The target was a protein from Eubacteriales containing the C-terminal domain of an IS116/IS110/IS902 transposase. Its binding site was largely helical, with a nonpolar surface bordered by charged side chains and a polar loop.

Target sequence: MLATEAVRVPKEVDAALSIILSRMQELAKSLPEYSVVRGMGGVGEVLAPKLIAEIGDVRRFHSGKALIAYAGIDTPPYESGQFVGSNRKITKRGSAALRKVGYETMRCIKTHPRPDDPVYQYIVKKEAEGKAKKAAKIAGLNKFLRIYYARVKEVYTDIK

Starting 64-residue minibinder: LAELRRYITPDSSPEQIEFYYLHVLFMALLRAYVRMRNPGASDEEDERLADDLDSEVVRRAYNR

Predicted complex (target, then binder):
């Protein structure tokens, strides 16, 4: 029932959201980091603008670790067992949204693998070590964000 | 908007600022709609519904 209710968006609201999203997709292409982000594995025309938007100006993070902490994947799972607490895990929207789009990127990497992609290789390595598929993708996202930070930060450093 | 300040730095370009502003606007509109449809819902319920709606709007724009 939840999905059915979420799909019932009035045409006027849907049109407005679509216009904004379409403008964002066009404007993203003019950003200095767009081509670098699009070049990363699993990142297509849909995911690139969302990743850029959820991360914001990468220079707001003093380090790659700060970006990873913002995504909420820096800490190991809570140690109370597999139930990681039924606590609602999201209290700040930015962090949850980045995890969602980041995880979708990891799914795309696995669906459209590039053998030379270090993130793909890392996910596969973690699976081979016995990690559950979701845990392996979270590990991949950690590595992805470190690479993202380094590459995008370099783009803005080069511009001066 | 206070939310816009989260995404920018003093070095952010006008194009970056416009892009982040559109993002903030998109999310604000989405949340306002969800809250209007569900006036008694908790913040967690609103967030979940907004995330579902965001995913659906993005999929429609991508697939037409």
């Amino acid at each position: 029932m939840l999905a059915t209710e979420a799909v019932r968006v009035p045409k006027e609201v849907d049109a407005a959201l679509s216009i904004i999203l379409s403008r964002m997709q066009e404007l993203a292409k003019s950003l200095p980091e767009y081509s670098v982000v699009r070049g990363m594995g699993g990142v297509g025309e849909v995911l690139a603008p969302k990743l850029i938007a959820e991360i914001g100006d990468v220079r707001r993070f003093h380090s790659g670790k700060a970006l990873i902490a913002y995504a909420g994947i820096d800490t190991p799972p809570y140690e109370s067992g597999q139930f990681v607490g039924s606590n609602r895990k999201i209290t700040k929207r930015g962090s949850a949204a980045l995890r969602k789009v980041g995880y979708e990127t990891m799914r795309c990497i696995k669906t459209h693998p590039r053998p030379d992609d270090p993130v793909y290789q890392y996910i596969v390595k973690k699976e081979a070590e016995g990690k559950a598929k979701k845990a392996a993708k979270i590990a991949g996202l950690n590595k992805f964000l470190r690479i993202y930070y380094a590459r995008v930060k370099e783009v803005y450093t080069d511009i001066k | 908007l206070a939310e816009l300040r989260r995404y920018i730095t003093p070095d952010s370009s006008p194009e970056q600022i416009e892009f982040y502003y559109l993002h903030v606007l998109f999310m604000a509109l989405l949340r306002a709609y969800v809250r209007m449809r569900n006036p008694g819902a908790s913040d967690e319920e609103d967030e979940r519904l907004a995330d579902d709606l965001d995913s659906e709007v993005v999929r429609r724009a991508y697939n037409r």

All structures and binding effects were computed, not measured. Each variant was built on the baseline, the best design up to that point, and its substitutions were kept only where stated. Residues belong to the binder unless assigned to the target.

Glutamate in place of Ser12, with histidine in place of Phe19, was predicted to be a setback. Phe19 had occupied a pocket lined by target Met24, Leu27, Ala28, Leu31, Pro49, Ile52 and Ala53. Histidine added backbone hydrogen bonds but lost target Leu31, and may have been too polar there. Glu12 formed a salt bridge with target Arg93, but the binder shifted and its first helix lost contacts.

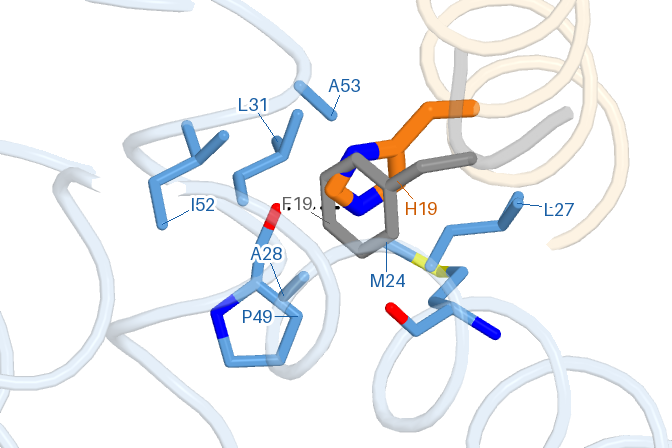
Histidine (orange) in place of Phe19 (gray), among target residues (blue) including Met24, Leu31 and Ile52. These views use one predicted model apiece and draw its polar contacts as dashes; the discussion ignores those that don't recur across predictions.

With arginine in place of Tyr7 and serine in place of Thr9, the modelled grip neither tightened nor loosened. Both positions kept their hydrogen bonds to target Asp57, and a new salt bridge from Arg7 to target Glu54 brought no evident benefit.

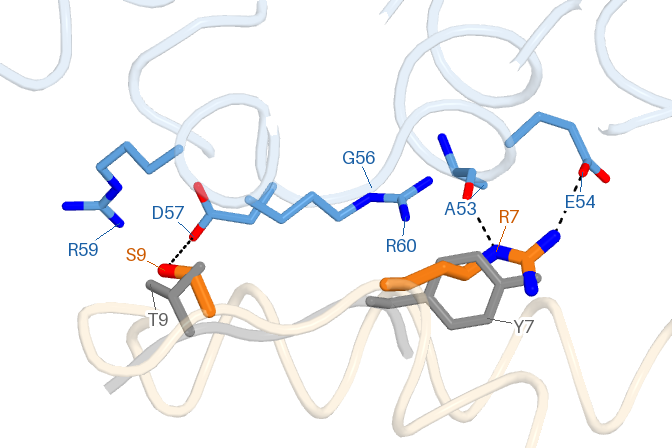
Arginine and serine in place of Tyr7 and Thr9, with target Glu54 and Asp57.

With arginine in place of Glu44 and tyrosine in place of Leu49, predicted affinity stayed level with the baseline. Neither third-helix position touched the target consistently, before or after.

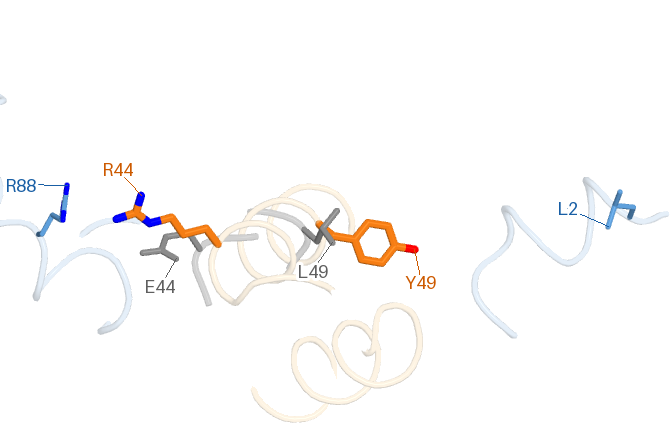
Arginine and tyrosine in place of Glu44 and Leu49, with target Leu2 and Arg88.

Methionine in place of Phe19, with leucine in place of Tyr62, seemed binding-neutral in the prediction. Methionine reached less of the pocket but kept it nonpolar, which may explain its tolerance. Leu62 still rested against target Val46.

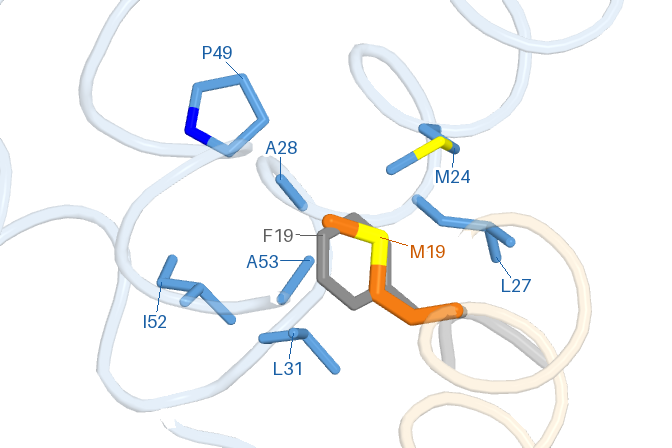
Methionine in place of Phe19, with target Met24, Leu27 and Pro49.

Phenylalanine in place of Tyr7, with alanine in place of Asp52, was predicted to make little difference. Position 7 bonded to target Asp57 through its backbone, which required no hydroxyl, and Asp52 had only grazed target Lys100.

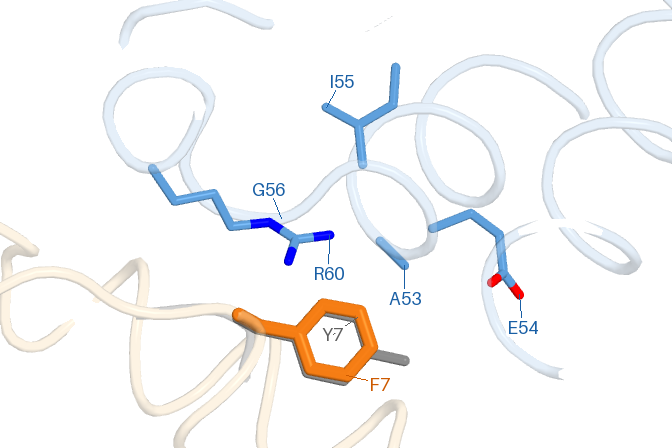
Phenylalanine in place of Tyr7, with target Gly56 and Arg60.

With lysine in place of Phe26 and isoleucine in place of Asp51, the modelled grip tightened, and this variant became the baseline. On the second helix, position 26 moved from target Leu17 and Ile20 to target Leu21 and Met24, presumably using lysine's long hydrocarbon stem. On the third, Ile51 traded a backbone hydrogen bond for packing against target Ala96, Ala97 and Lys100. Either substitution could have supplied the gain.

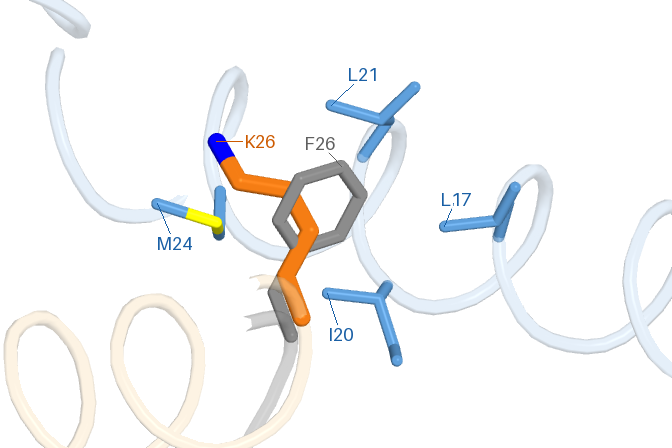
Lysine in place of Phe26, with target Leu17, Ile20, Leu21 and Met24.

With alanine in place of Arg60 and glycine in place of Tyr62, expected affinity remained near the baseline. Arg60 no longer had a stable partner, and the packing of Tyr62 against target Glu45 and Val46 was apparently dispensable.

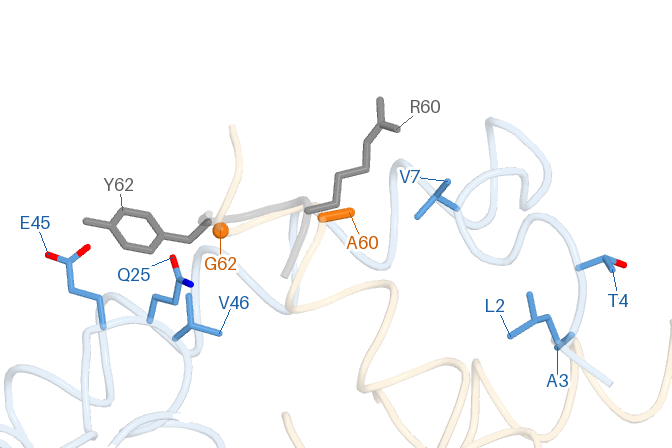
Alanine and glycine in place of Arg60 and Tyr62, with target Glu45 and Val46.

Isoleucine in place of His23, with phenylalanine in place of Met36, seemed to hurt predicted binding severely. Ile23 still lay against target Met24 and Ala53 but could not hydrogen-bond to target Glu54. That loss was the likelier cause, since position 36 made no lasting contact.

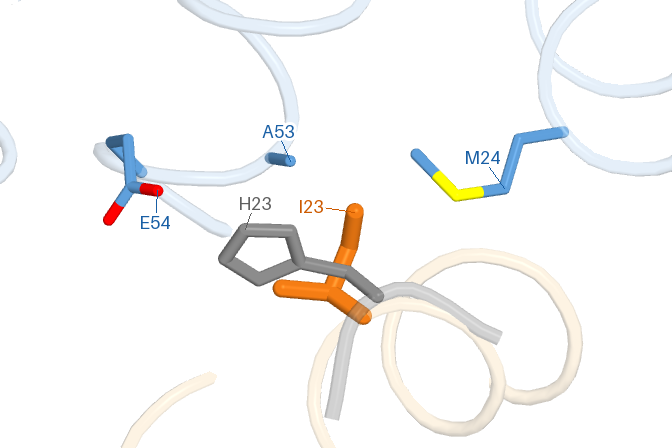
Isoleucine in place of His23, with target Met24, Ala53 and Glu54.

Tyrosine in place of Asp54, with lysine in place of Arg64, was a predicted setback. Tyrosine removed a negative charge near target Glu54 and packed against target Leu21 and Lys50, while position 64 stayed unengaged. These seemingly favorable changes did not explain the result, although Thr9 lost its hydrogen bond to target Asp57.

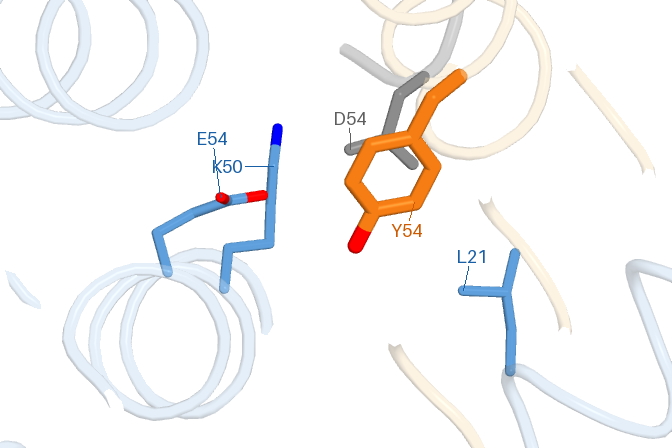
Tyrosine in place of Asp54, with target Leu21, Lys50 and Glu54.

With leucine in place of Glu15 and histidine in place of Tyr20, the computed grip hardly changed. Leu15 settled against target Leu27, Ser30 and Leu31, while His20 met target Ile52 and Ala53 but lacked tyrosine's hydrogen bond to the target Asp57 backbone. Gains and losses may have cancelled.

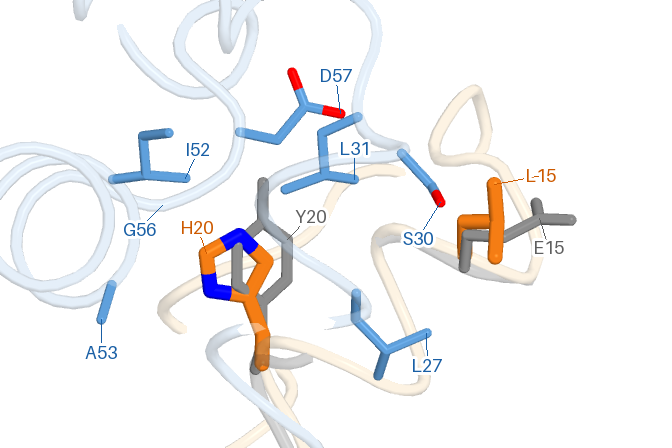
Leucine and histidine in place of Glu15 and Tyr20, with target Leu31, Ile52 and Asp57.

With glycine in place of Lys26 and tyrosine in place of Glu56, predicted affinity sank below the baseline. Glycine gave up the packing against target Leu21 and Met24 and may also have destabilized the helix. Position 56 had no steady partner in either form.

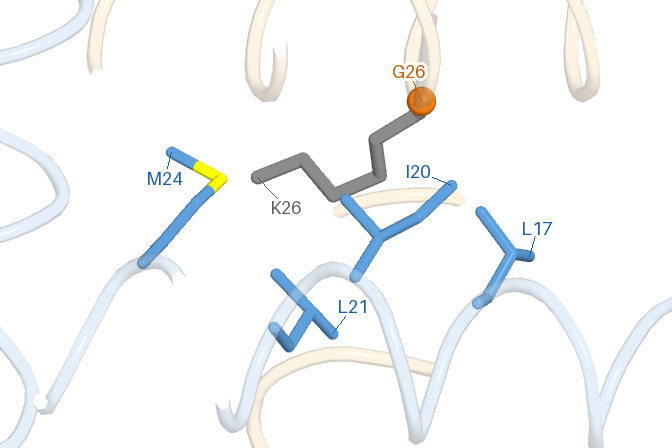
Glycine in place of Lys26, with target Leu21 and Met24.

Valine in place of His23, with isoleucine in place of Arg60, appeared to weaken modelled binding. Val23 retained target Ala53 but lost target Met24 and the hydrogen bond to target Glu54. New packing of Ile60 against target Leu2 and Ala3 apparently did not compensate.

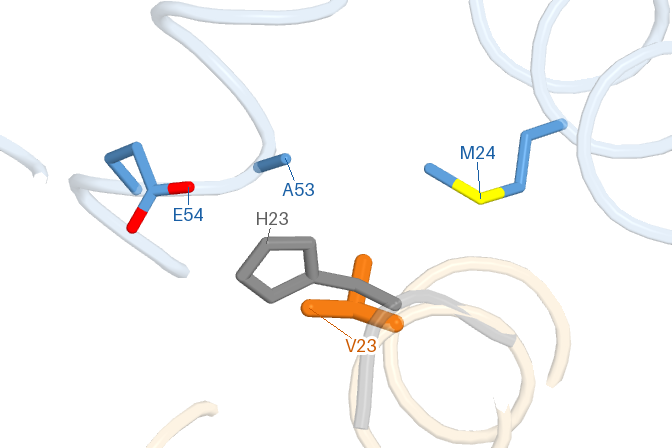
Valine in place of His23, with target Met24, Ala53 and Glu54.

Tyrosine in place of both Gln16 and Arg60 was predicted to be a large setback. Gln16 had hydrogen-bonded to target Asp57, Arg59 and Tyr156, whereas Tyr16 bonded to target Glu33. Losing the amide's network was a plausible cause, though Tyr60 also made new contacts at the target's amino terminus.

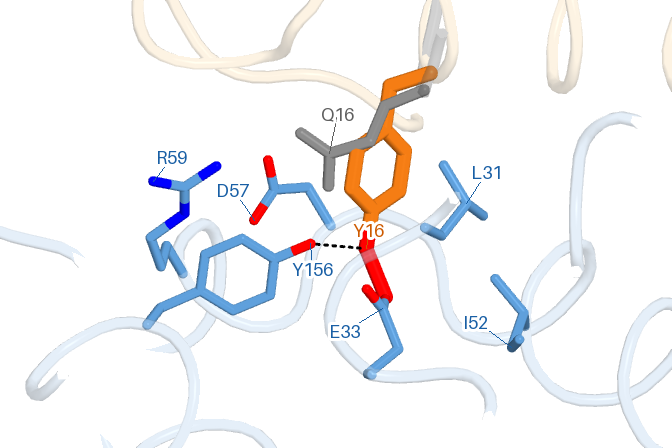
Tyrosine in place of Gln16, with target Glu33, Asp57, Arg59 and Tyr156.

With tryptophan in place of Gln16 and lysine in place of His23, the modelled grip loosened. Trp16 hydrogen-bonded to target Glu33 and Tyr156 but not to target Asp57 or Arg59. Lys23 formed a salt bridge with target Glu54, so each position kept some polar pairing, perhaps limiting the damage.

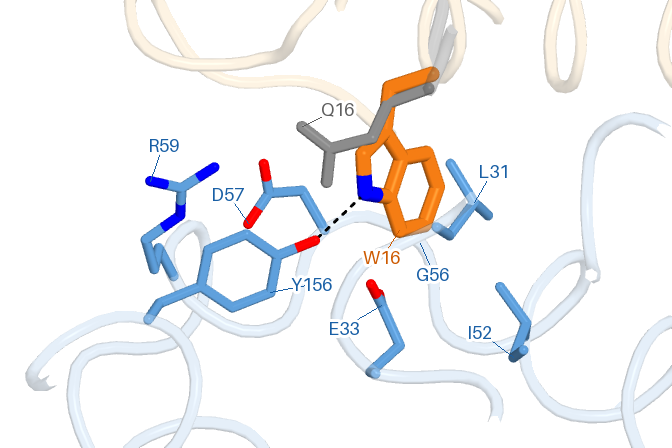
Tryptophan in place of Gln16, with target Glu33, Asp57 and Tyr156.

With phenylalanine in place of both Leu30 and Glu56, expected affinity fell below the baseline. Phe30 kept leucine's contact with target Leu17, but Val57 lost its own, suggesting crowding by the larger ring. Phe56 newly touched target Ala3 and could also have contributed.

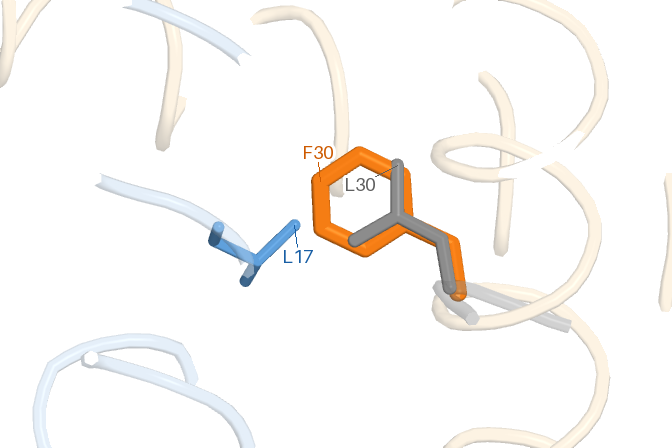
Phenylalanine in place of Leu30, with target Leu17.

Phenylalanine in place of Tyr20, with valine in place of Leu30, seemed to help predicted binding, and both entered the baseline. Phe20 gave up the hydrogen bond to the target Asp57 backbone but extended its packing to target Ile52 and Ala53. Histidine had also reached these without an overall gain, so a nonpolar ring may suit them better. The smaller Val30 still touched target Leu17, and its share of the effect was unresolved.

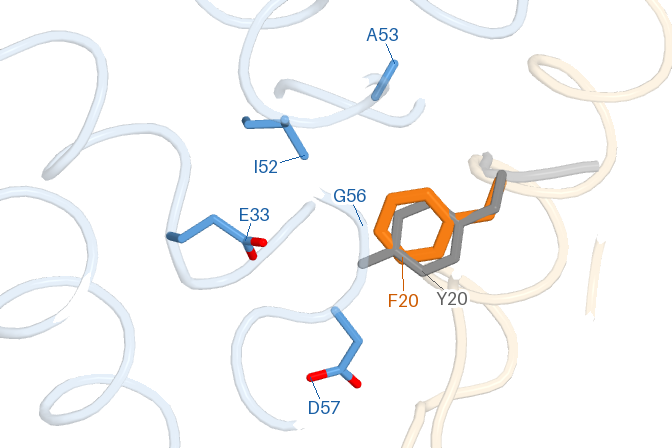
Phenylalanine in place of Tyr20, with target Ile52, Ala53, Gly56 and Asp57.

Isoleucine in place of Leu25, with tryptophan in place of Leu29, was predicted to be roughly neutral. Trp29 added contact with target Ala16, possibly offset as Ile25 drew back from target Ile20 and Val30 from target Leu17.

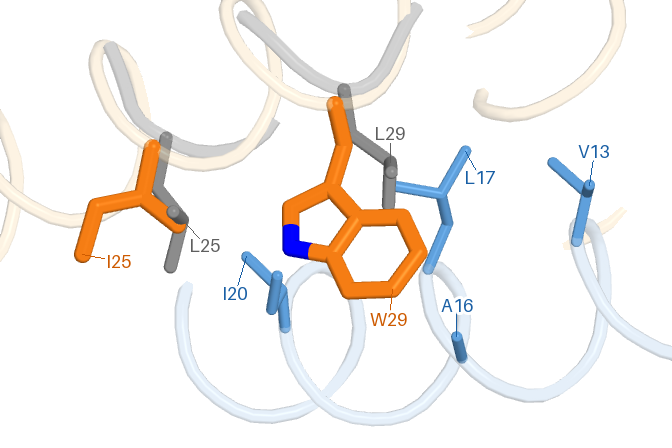
Isoleucine and tryptophan in place of Leu25 and Leu29, with target Ala16, Leu17 and Ile20.

With isoleucine in place of Leu29 and phenylalanine in place of Ala61, predicted affinity rose above the baseline, and both were kept. Ala61, late in the third helix, had touched only target Leu21, whereas the ring also covered target Ser18 and Ser22. Ile29 simply maintained contact with target Leu17, making the added coverage the likelier explanation, though it was not tested alone.

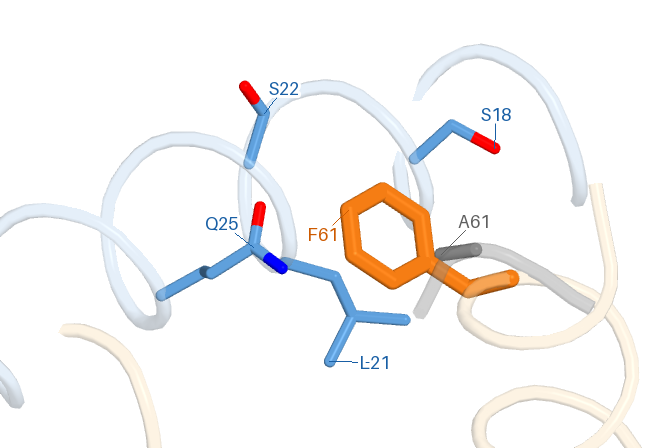
Phenylalanine in place of Ala61, with target Ser18, Leu21 and Ser22.

This last variant was the best overall and was predicted to bind far better than the starting design. It carried the substituted residues Phe20, Lys26, Ile29, Val30, Ile51 and Phe61.

Final sequence: LAELRRYITPDSSPEQIEFFYLHVLKMAIVRAYVRMRNPGASDEEDERLAIDLDSEVVRRFYNR

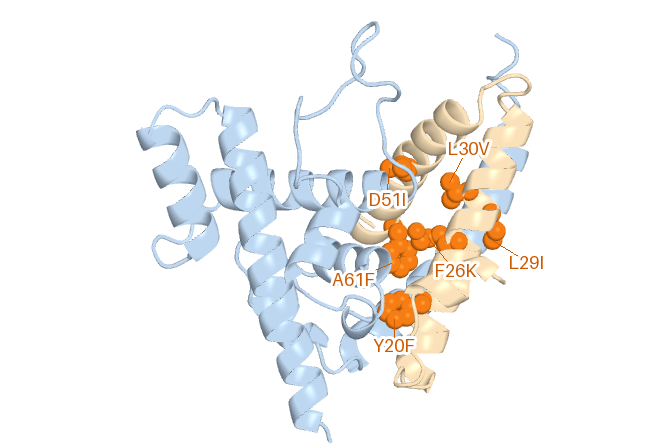
The final complex, with the target pale blue, the binder pale orange and the substituted side chains as orange spheres.

Overall, the predictions favored an interface carried by the binder's second helix, with nonpolar side chains at positions 19 and 20, phenylalanine serving well at both, around target Met24, Ile52 and Ala53. Beside these they favored specific polar partners: Gln16 for target Asp57, Arg59 and Tyr156, and His23 for target Glu54. Gains, always from paired substitutions, accompanied a long side chain at 26, compact branched ones at 29 and 30, and added nonpolar packing from Ile51 and Phe61. Positions 7, 44, 49 and 62 were tolerant. The disfavored variants pointed to avoiding histidine at 19, bulky aromatics at 16, aliphatic residues at 23, glycine at 26 and, less certainly, large rings at 30 and 54.